Side-chain substitutions in a minibinder against a Campylobacterota beta-lactamase

The target is a beta-lactamase from Campylobacterota, possibly just one domain of the protein. The site lies toward its C-terminal end, on helices and the adjoining loops.

Target sequence: METTMENANKAFNEERYDVSFAMFNALAKEGYTDAIYLVGRHYKEGYGVEADHEKAISIWKRASKRGSLDAQYALLEITQTTTQCCKG

Starting binder, 91 residues: SRELRSIKENLKELIRMRKEGAADSAAGREAIRRLIKEIARKLERQLRAKGLDTDENMATVERIFELADRQTLDGFKEASFKMLNLFMEVN

Folding the sequences together gives this model.
Amino acid sequence: METTMENANKAFNEERYDVSFAMFNALAKEGYTDAIYLVGRHYKEGYGVEADHEKAISIWKRASKRGSLDAQYALLEITQTTTQCCKG
Amino acid sequence: SRELRSIKENLKELIRMRKEGAADSAAGREAIRRLIKEIARKLERQLRAKGLDTDENMATVERIFELADRQTLDGFKEASFKMLNLFMEVN
């Protein structure tokens, strides 16, 4: 299967997460911003890789810098804004 | 933290405006500029309130104002990234 965004998305939709994770990582190395975002999703949810929220945040910051609106939204959603008793 | 929730909602609105192509028109670019400046002012207040008003962070706030005034797609992109980083820092 050729490593393209289309084939990576197909693998993801078929829940073949080890395949989608490998493909999106290769595409991310080629500079596909959507792929960088989706690697972060794999780390956030544990798709084909052990879940790691700190890794997901690091990757999404990279995608956000490249203009990924999906990554920006994901960063906002994962960042808690509460009454500050728990931060101190 | 009410201001932190307000910043979060403003950042979400900025994302919606950019997704909808608001930057394609002069009126939309002006609206985005105003929203970015509003967010930056709130972030500046939060940085000072939390003792995070370092020279680096204050320079970043100044840069965000400059980027907003350019009213360019690249300027908005960079400003949005910087604001998001500051938002995560004050949380």
């Amino acid at each position: 299967m050729e490593t393209t965004m289309e084939n990576a998305n197909k693998a993801f939709n078929e829940e073949r997460y080890d395949v989608s994770f490998a493909m999106f990582n290769a595409l991310a190395k080629e500079g596909y911003t959507d792929a960088i975002y989706l690697v972060g999703r794999h780390y956030k949810e544990g798709y084909g890789v052990e879940a790691d929220h700190e890794k997901a945040i690091s990757i999404w910051k990279r995608a956000s810098k490249r203009g990924s609106l999906d990554a920006q939204y994901a960063l906002l959603e994962i960042t808690q804004t509460t009454t500050q008793c728990c931060k101190g | 933290s009410r201001e932190l929730r307000s910043i979060k909602e403003n950042l979400k609105e900025l994302i919606r405006m950019r997704k909808e192509g608001a930057a394609d028109s002069a009126a939309g670019r002006e609206a985005i500029r105003r929203l970015i400046k509003e967010i930056a002012r709130k972030l500046e207040r939060q940085l000072r309130a939390k003792g995070l008003d370092t020279d680096e962070n204050m320079a970043t706030v100044e840069r965000i104002f400059e980027l907003a005034d350019r009213q360019t797609l690249d300027g908005f992109k960079e400003a949005s990234f910087k604001m998001l980083n500051l938002f995560m820092e004050v949380n």

The binder meets the site mainly through its first and fourth helices. The first lies along target Leu69, Asp70, Gln72, Tyr73, Leu76 and Glu77. The fourth reaches from target Lys61, Ser64 and Lys65, across Gln72, Leu75 and Leu76, to the loop around Thr79. All structures and binding effects here are model predictions, and experiments might show otherwise. Each step makes a substitution in the parent, the best design up to that point, and is compared with it.

With Phe81Asp applied to the starting binder, binding is predicted to be enhanced. On the fourth helix, Phe81 packs against target Ser64 and Lys65. Aspartate keeps the Lys65 contact and hydrogen-bonds to Ser64, while binder Lys8 gains packing on target Leu76. A short, negatively charged side chain probably suits this polar, lysine-bearing patch better than an aromatic ring does. This design becomes the parent.

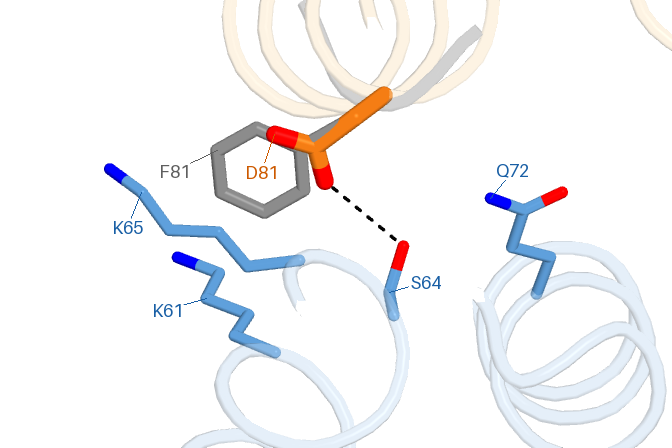
Phe81Asp, with the old side chain in gray, the new one in orange, and target Lys61, Ser64, Lys65 and Gln72 in blue. Each close-up shows one of several predicted models, with close polar atoms joined by dashes; some don't hold up in repeat predictions, and the text doesn't count them.

Predicted affinity after Lys12Arg stands above that of the parent. On the first helix, Lys12 packs on target Tyr73 and forms a salt bridge with Glu77. Arginine keeps the bridge and packs on target Leu76 instead, and its broad guanidinium group may pair more readily with the carboxylate. The gain comes even though binder Ile15 loses contact with target Leu69 and binder Lys19 loses its bridge to target Asp70. Arg12 is carried forward.

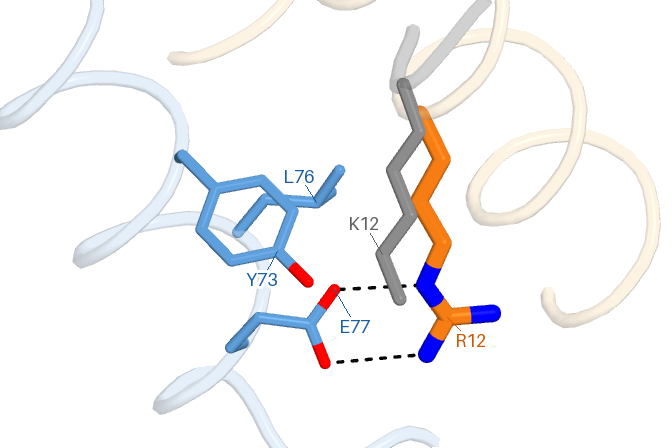
Lys12Arg beside target Tyr73, Leu76 and Glu77.

Asp81Gln leaves the design a far weaker binder in the model. In the parent, Asp81 packs on target Ser64 and Lys65 and hydrogen-bonds to both Ser64 and the Lys65 backbone. Glutamine manages only a bond to the Ser64 backbone. Binder Met88 also comes off target Leu75, although binder Lys19 recovers its salt bridge. Polarity alone seems insufficient here, and aspartate's shorter reach, its charge or both may be what fits. Asp81 stays.

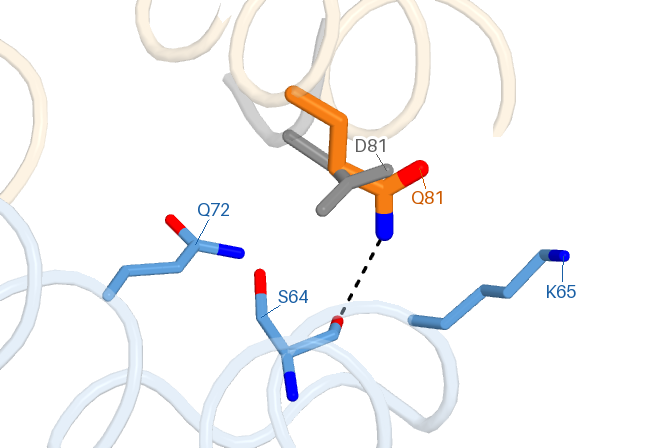
Asp81Gln beside target Ser64, Lys65 and Gln72.

With Arg5Val applied, binding is expected to be roughly maintained. Arg5, near the start of the first helix, has no lasting contact with the target. Valine packs on target Thr83, and binder Asn91 gains a hydrogen bond to target Thr81. These additions lie on a loop near the target's terminus and apparently count for little. The parent is unchanged.

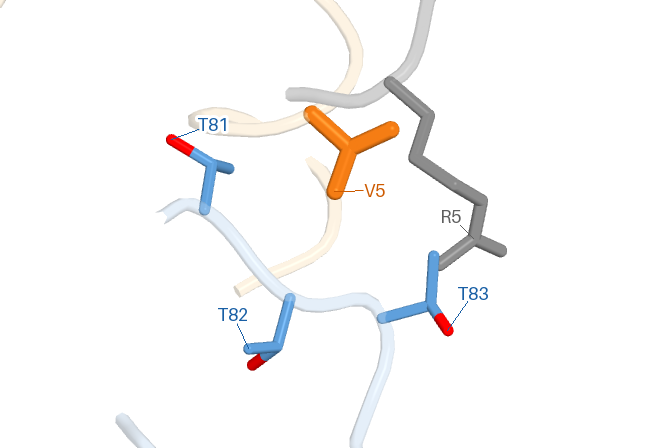
Arg5Val beside target Thr81, Thr82 and Thr83.

Computed affinity after Lys19Phe falls below that of the parent. Lys19, on the first helix, packs on target Leu69, which phenylalanine only grazes. The ring also removes a positive charge near target Asp70. That salt bridge is absent in this parent but present in earlier models, so the loss may reflect both poorer packing and a less favorable charge match. Lys19 is retained.

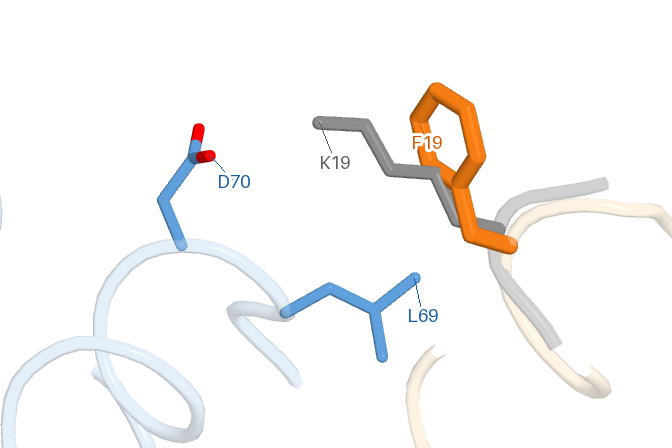
Lys19Phe beside target Leu69 and Asp70.

Leu4Glu yields a much weaker predicted binder. Leu4, early in the first helix, touches target Thr81 in the starting design but has no stable contact in this parent. Glutamate packs on Thr81 and hydrogen-bonds to target Thr82 and its backbone, while binder Asn91 loses its packing on target Thr79. The contacts do not explain so large a drop, though placing a negative charge against the loop may carry a cost. The substitution is dropped.

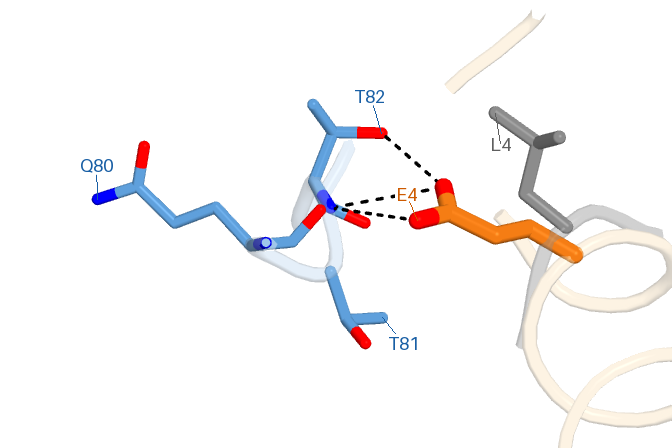
Leu4Glu beside target Gln80, Thr81 and Thr82.

With Leu84Phe applied, predicted binding is sharply reduced. Leu84 sits on the fourth helix at the center of the interface, against target Gln72, Leu75 and Leu76. With phenylalanine the complex cannot be modelled reliably, so there are no new contacts to interpret. A plausible inference is that the larger, rigid ring does not fit the space leucine fills. Leu84 stays.

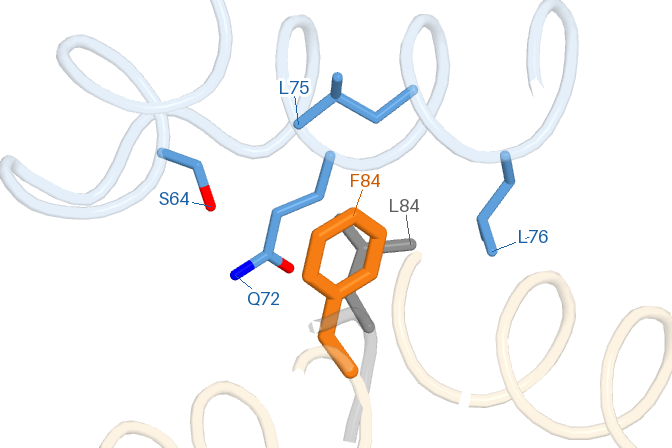
Leu84Phe beside target Ser64, Gln72, Leu75 and Leu76.

Modelled affinity after Arg18Leu rises above that of the parent. On the first helix, Arg18 packs on target Leu69 and hydrogen-bonds to Gln72, and leucine keeps only the packing. Binder Lys77 now also packs on Leu69 and bonds to Gln72 through its own backbone, and binder Lys19 regains its bridge to target Asp70. Meanwhile, binder Arg12 and Met88 lose their contacts with target Leu76 and Leu75, respectively. An uncharged neighbor probably suits Leu69 better and may let the surrounding residues settle against the target. This design is the new parent.

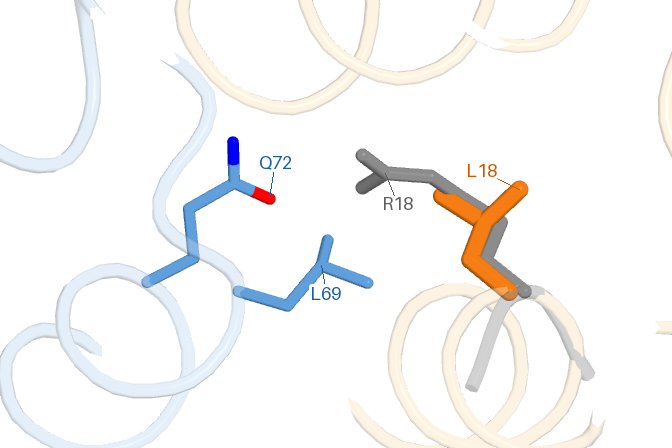
Arg18Leu beside target Leu69 and Gln72.

Arg5Tyr leaves the design about as good a binder, by prediction. Arginine brushes target Thr83 in this parent, and tyrosine brushes Thr81 and Thr82 instead. Together with the valine result, this suggests that binder position 5 is too peripheral for its chemistry to matter much. Arg5 remains.

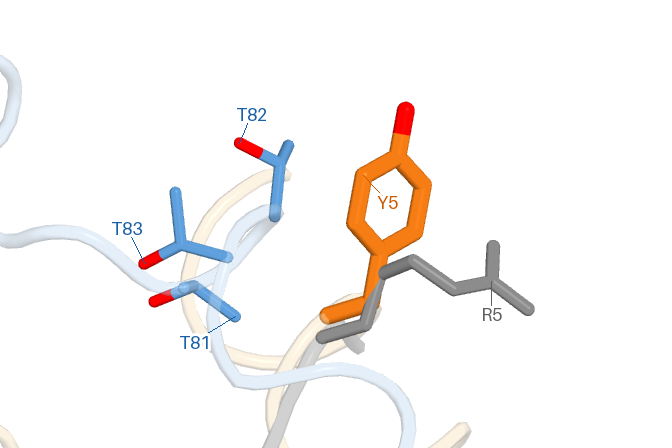
Arg5Tyr beside target Thr81, Thr82 and Thr83.

With Asn85Tyr applied, modelled binding is essentially maintained. Asn85, on the fourth helix, makes only glancing contact with target Lys61, and tyrosine finds no regular partner. There is little to lose here, and the added aromatic surface seems to go unused. The parent keeps Asn85.

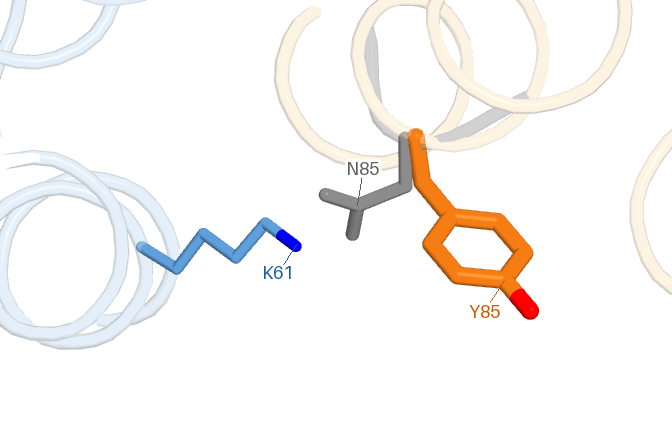
Asn85Tyr beside target Lys61.

Expected affinity after Ile15Leu stands about level with that of the parent. Both side chains pack from the first helix onto target Gln72 and Tyr73. They share size and hydrophobicity, and this surface appears indifferent to where the chain branches. Ile15 is kept.

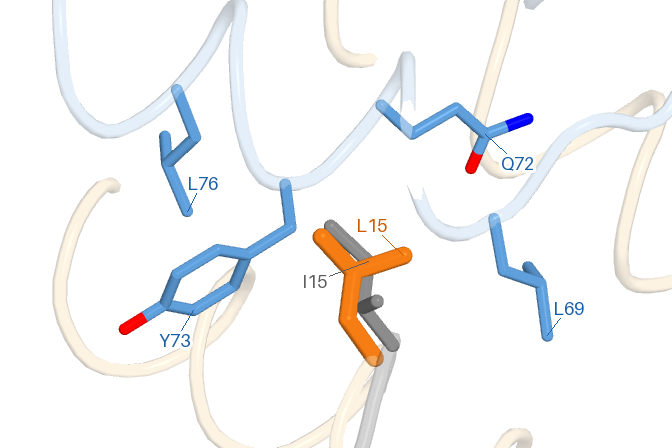
Ile15Leu beside target Leu69, Gln72, Tyr73 and Leu76.

Leu11Gln gives a binder of similar predicted strength. Leu11 packs from the first helix on target Leu76, and so does glutamine. Its methylene groups can presumably supply that contact while the amide stays within reach of water, so a wholly hydrophobic side chain seems unnecessary. The parent keeps Leu11.

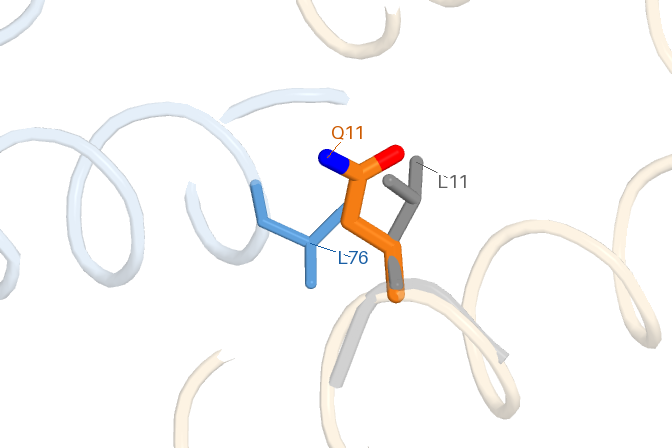
Leu11Gln beside target Leu76.

With Leu4Val applied, binding is predicted to hold roughly steady. Leucine has no persistent target contact, and the smaller valine just skims target Thr81. Unlike glutamate, it brings no charge to the loop, which may be why it is tolerated. Leu4 stays.

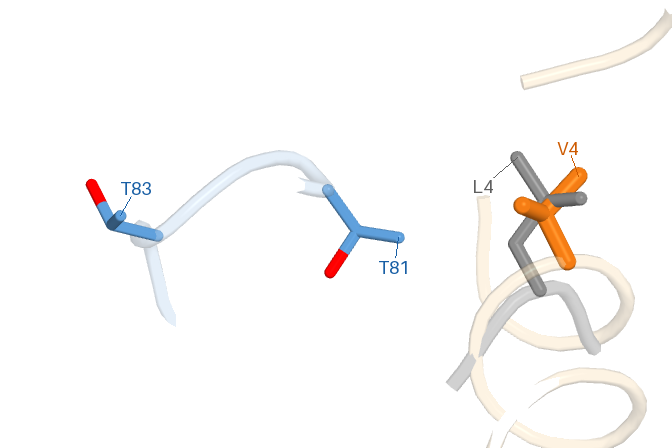
Leu4Val beside target Thr81 and Thr83.

Predicted affinity after Leu84Asn stands below that of the parent. Asparagine trades leucine's packing on target Gln72, Leu75 and Leu76 for a hydrogen bond to the Gln72 backbone, and binder Phe87 loses contact with target Thr79. The bond probably cannot repay the lost hydrophobic contact. Taken with the phenylalanine result, this suggests that the position needs both a nonpolar side chain and the right size. Leu84 is retained.

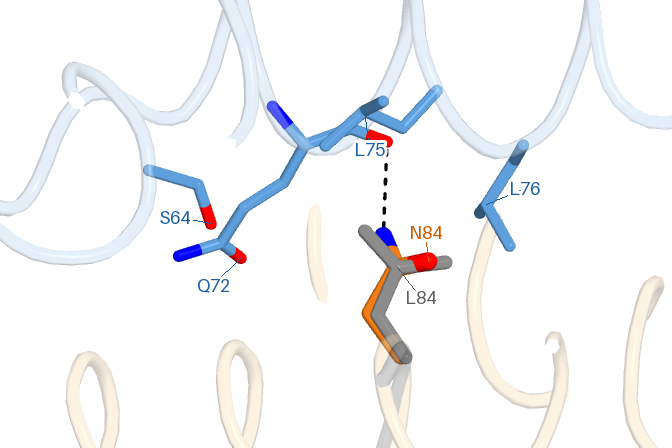
Leu84Asn beside target Ser64, Gln72, Leu75 and Leu76.

Lys19Arg leaves the design an equally good binder, or nearly so, in the model. Arginine preserves lysine's packing on target Leu69 and its salt bridge with Asp70, and adds packing on Tyr73 without clear benefit. Since phenylalanine fares worse here, the useful feature appears to be a long, flexible side chain with a positive tip. Lys19 remains.

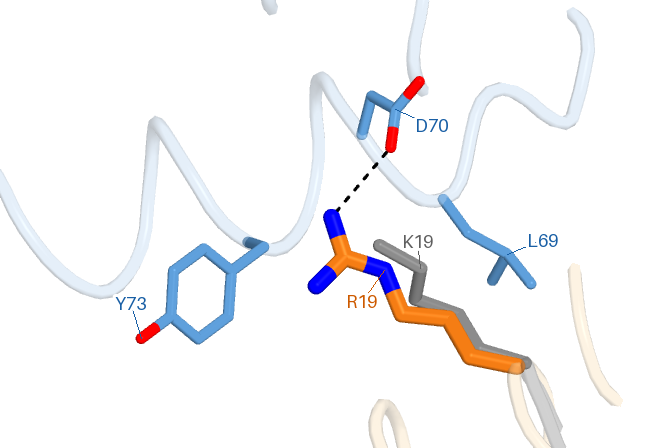
Lys19Arg beside target Leu69, Asp70 and Tyr73.

With Leu18Tyr applied, computed binding is about the same. Tyrosine packs on target Leu69 as leucine does. Elsewhere, binder Ser1 forms a backbone-to-backbone hydrogen bond with target Thr82, and binder Arg12 returns to target Leu76. Binder Leu84 loses target Leu75, however, and binder Asn91 loses its bond to the backbone of target Gln80. Because the bulky tyrosine matches leucine, the earlier gain over arginine more likely concerns charge or hydrophobicity than size. Leu18 stays.

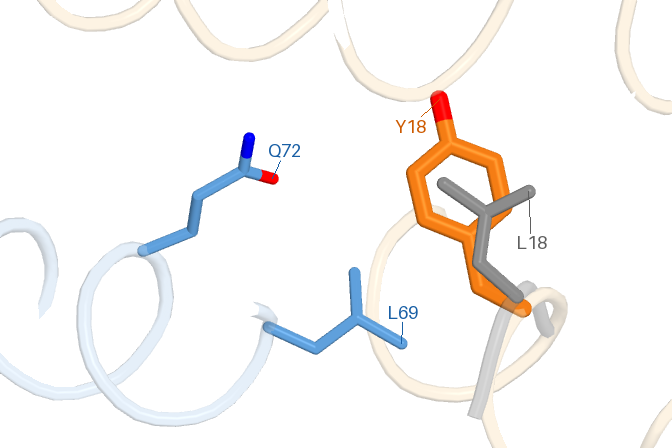
Leu18Tyr beside target Leu69 and Gln72.

Modelled affinity after Asn91Gln is close to that of the parent. Asn91, the binder's C-terminal residue, lies beyond the fourth helix and hydrogen-bonds to the backbone of target Gln80. The longer glutamine packs on target Thr79 instead. A chain end meeting a loop is probably mobile enough that neither contact is decisive. The parent keeps Asn91.

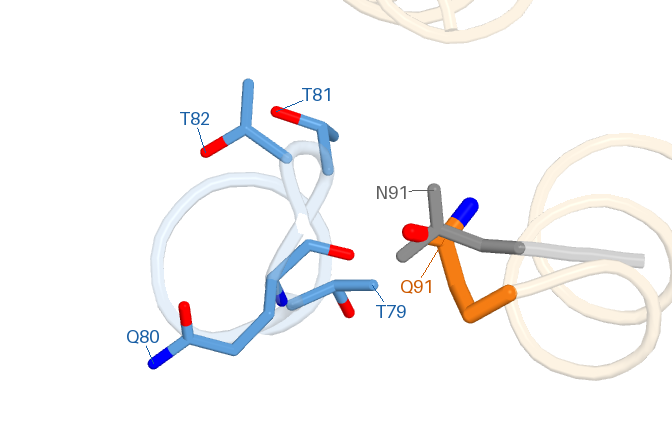
Asn91Gln beside target Thr79, Gln80, Thr81 and Thr82.

Leu4Phe makes for a comparable predicted binder. Neither side chain holds a contact with the target, so the ring's extra bulk appears to be neither used nor obstructed. Binder Met88 regains packing on target Leu75, while binder Asn91 loses its bond to the backbone of target Gln80. The substitution is not carried forward.

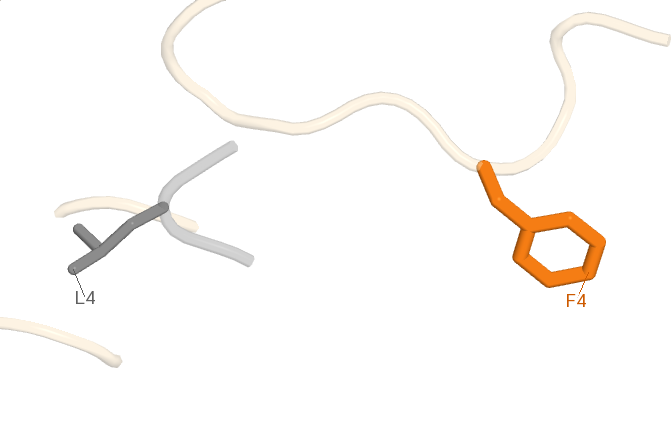
Leu4Phe, with the old binder laid onto the new pose and no target residue near enough to draw.

With Leu4Ser applied, binding is expected to be largely maintained. Serine packs on target Thr81 where leucine has no regular contact, and binder Met88 and Asn91 change just as they do with phenylalanine. Small, large and polar neutral side chains are thus all tolerated. This points to charge as glutamate's problem, though that remains an inference, and glutamate was tried in an earlier parent. Leu4 stays.

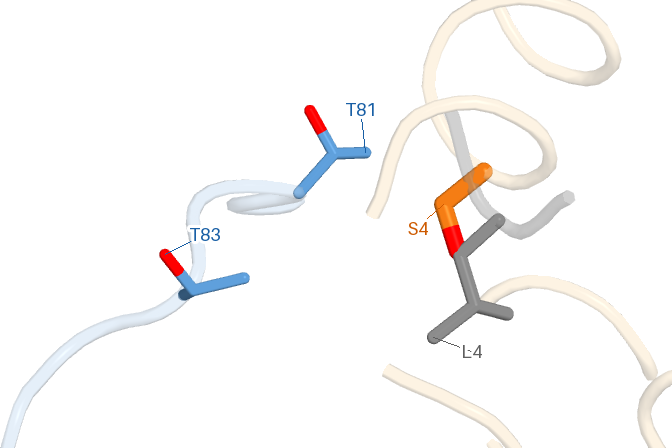
Leu4Ser beside target Thr81 and Thr83.

The best design overall is Lys12Arg/Arg18Leu/Phe81Asp. It is predicted to bind far better than the starting design, and its interface is modelled with confidence.

Final binder sequence: SRELRSIKENLRELIRMLKEGAADSAAGREAIRRLIKEIARKLERQLRAKGLDTDENMATVERIFELADRQTLDGFKEASDKMLNLFMEVN

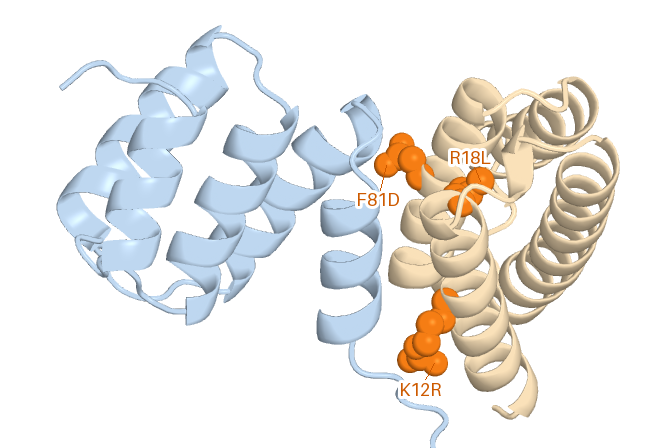
The whole final complex, with the target in pale blue, the binder in pale orange, and the side chains that differ from the start as orange spheres.

The predictions favor a close-fitting hydrophobic center with matched polar groups around it. Binder position 84 does best with leucine against target Gln72, Leu75 and Leu76, and both an aromatic ring and a small amide should be avoided there. Binder position 81 favors aspartate, hydrogen-bonded to target Ser64 and the Lys65 backbone, over phenylalanine or glutamine. In the final model, binder Lys8, Lys77, Ser80, Phe87 and Met88 also contact the target, but none was varied, so their preferences are unknown.

Along the binder's first helix, the predictions favor arginine at position 12 facing target Glu77, and lysine or arginine, rather than phenylalanine, at position 19 facing target Asp70. Position 18 prefers an uncharged side chain that packs on target Leu69, with leucine and tyrosine about equal. Position 15 accepts isoleucine or leucine against target Gln72 and Tyr73, and position 11 accepts leucine or glutamine against target Leu76.

At the margins, the substitutions tried at binder positions 5, 85 and 91 make little predicted difference, even when they add contacts with the target's threonine-rich loop. Binder position 4 is similarly permissive toward the neutral residues tried, but the predictions favor keeping glutamate out of it.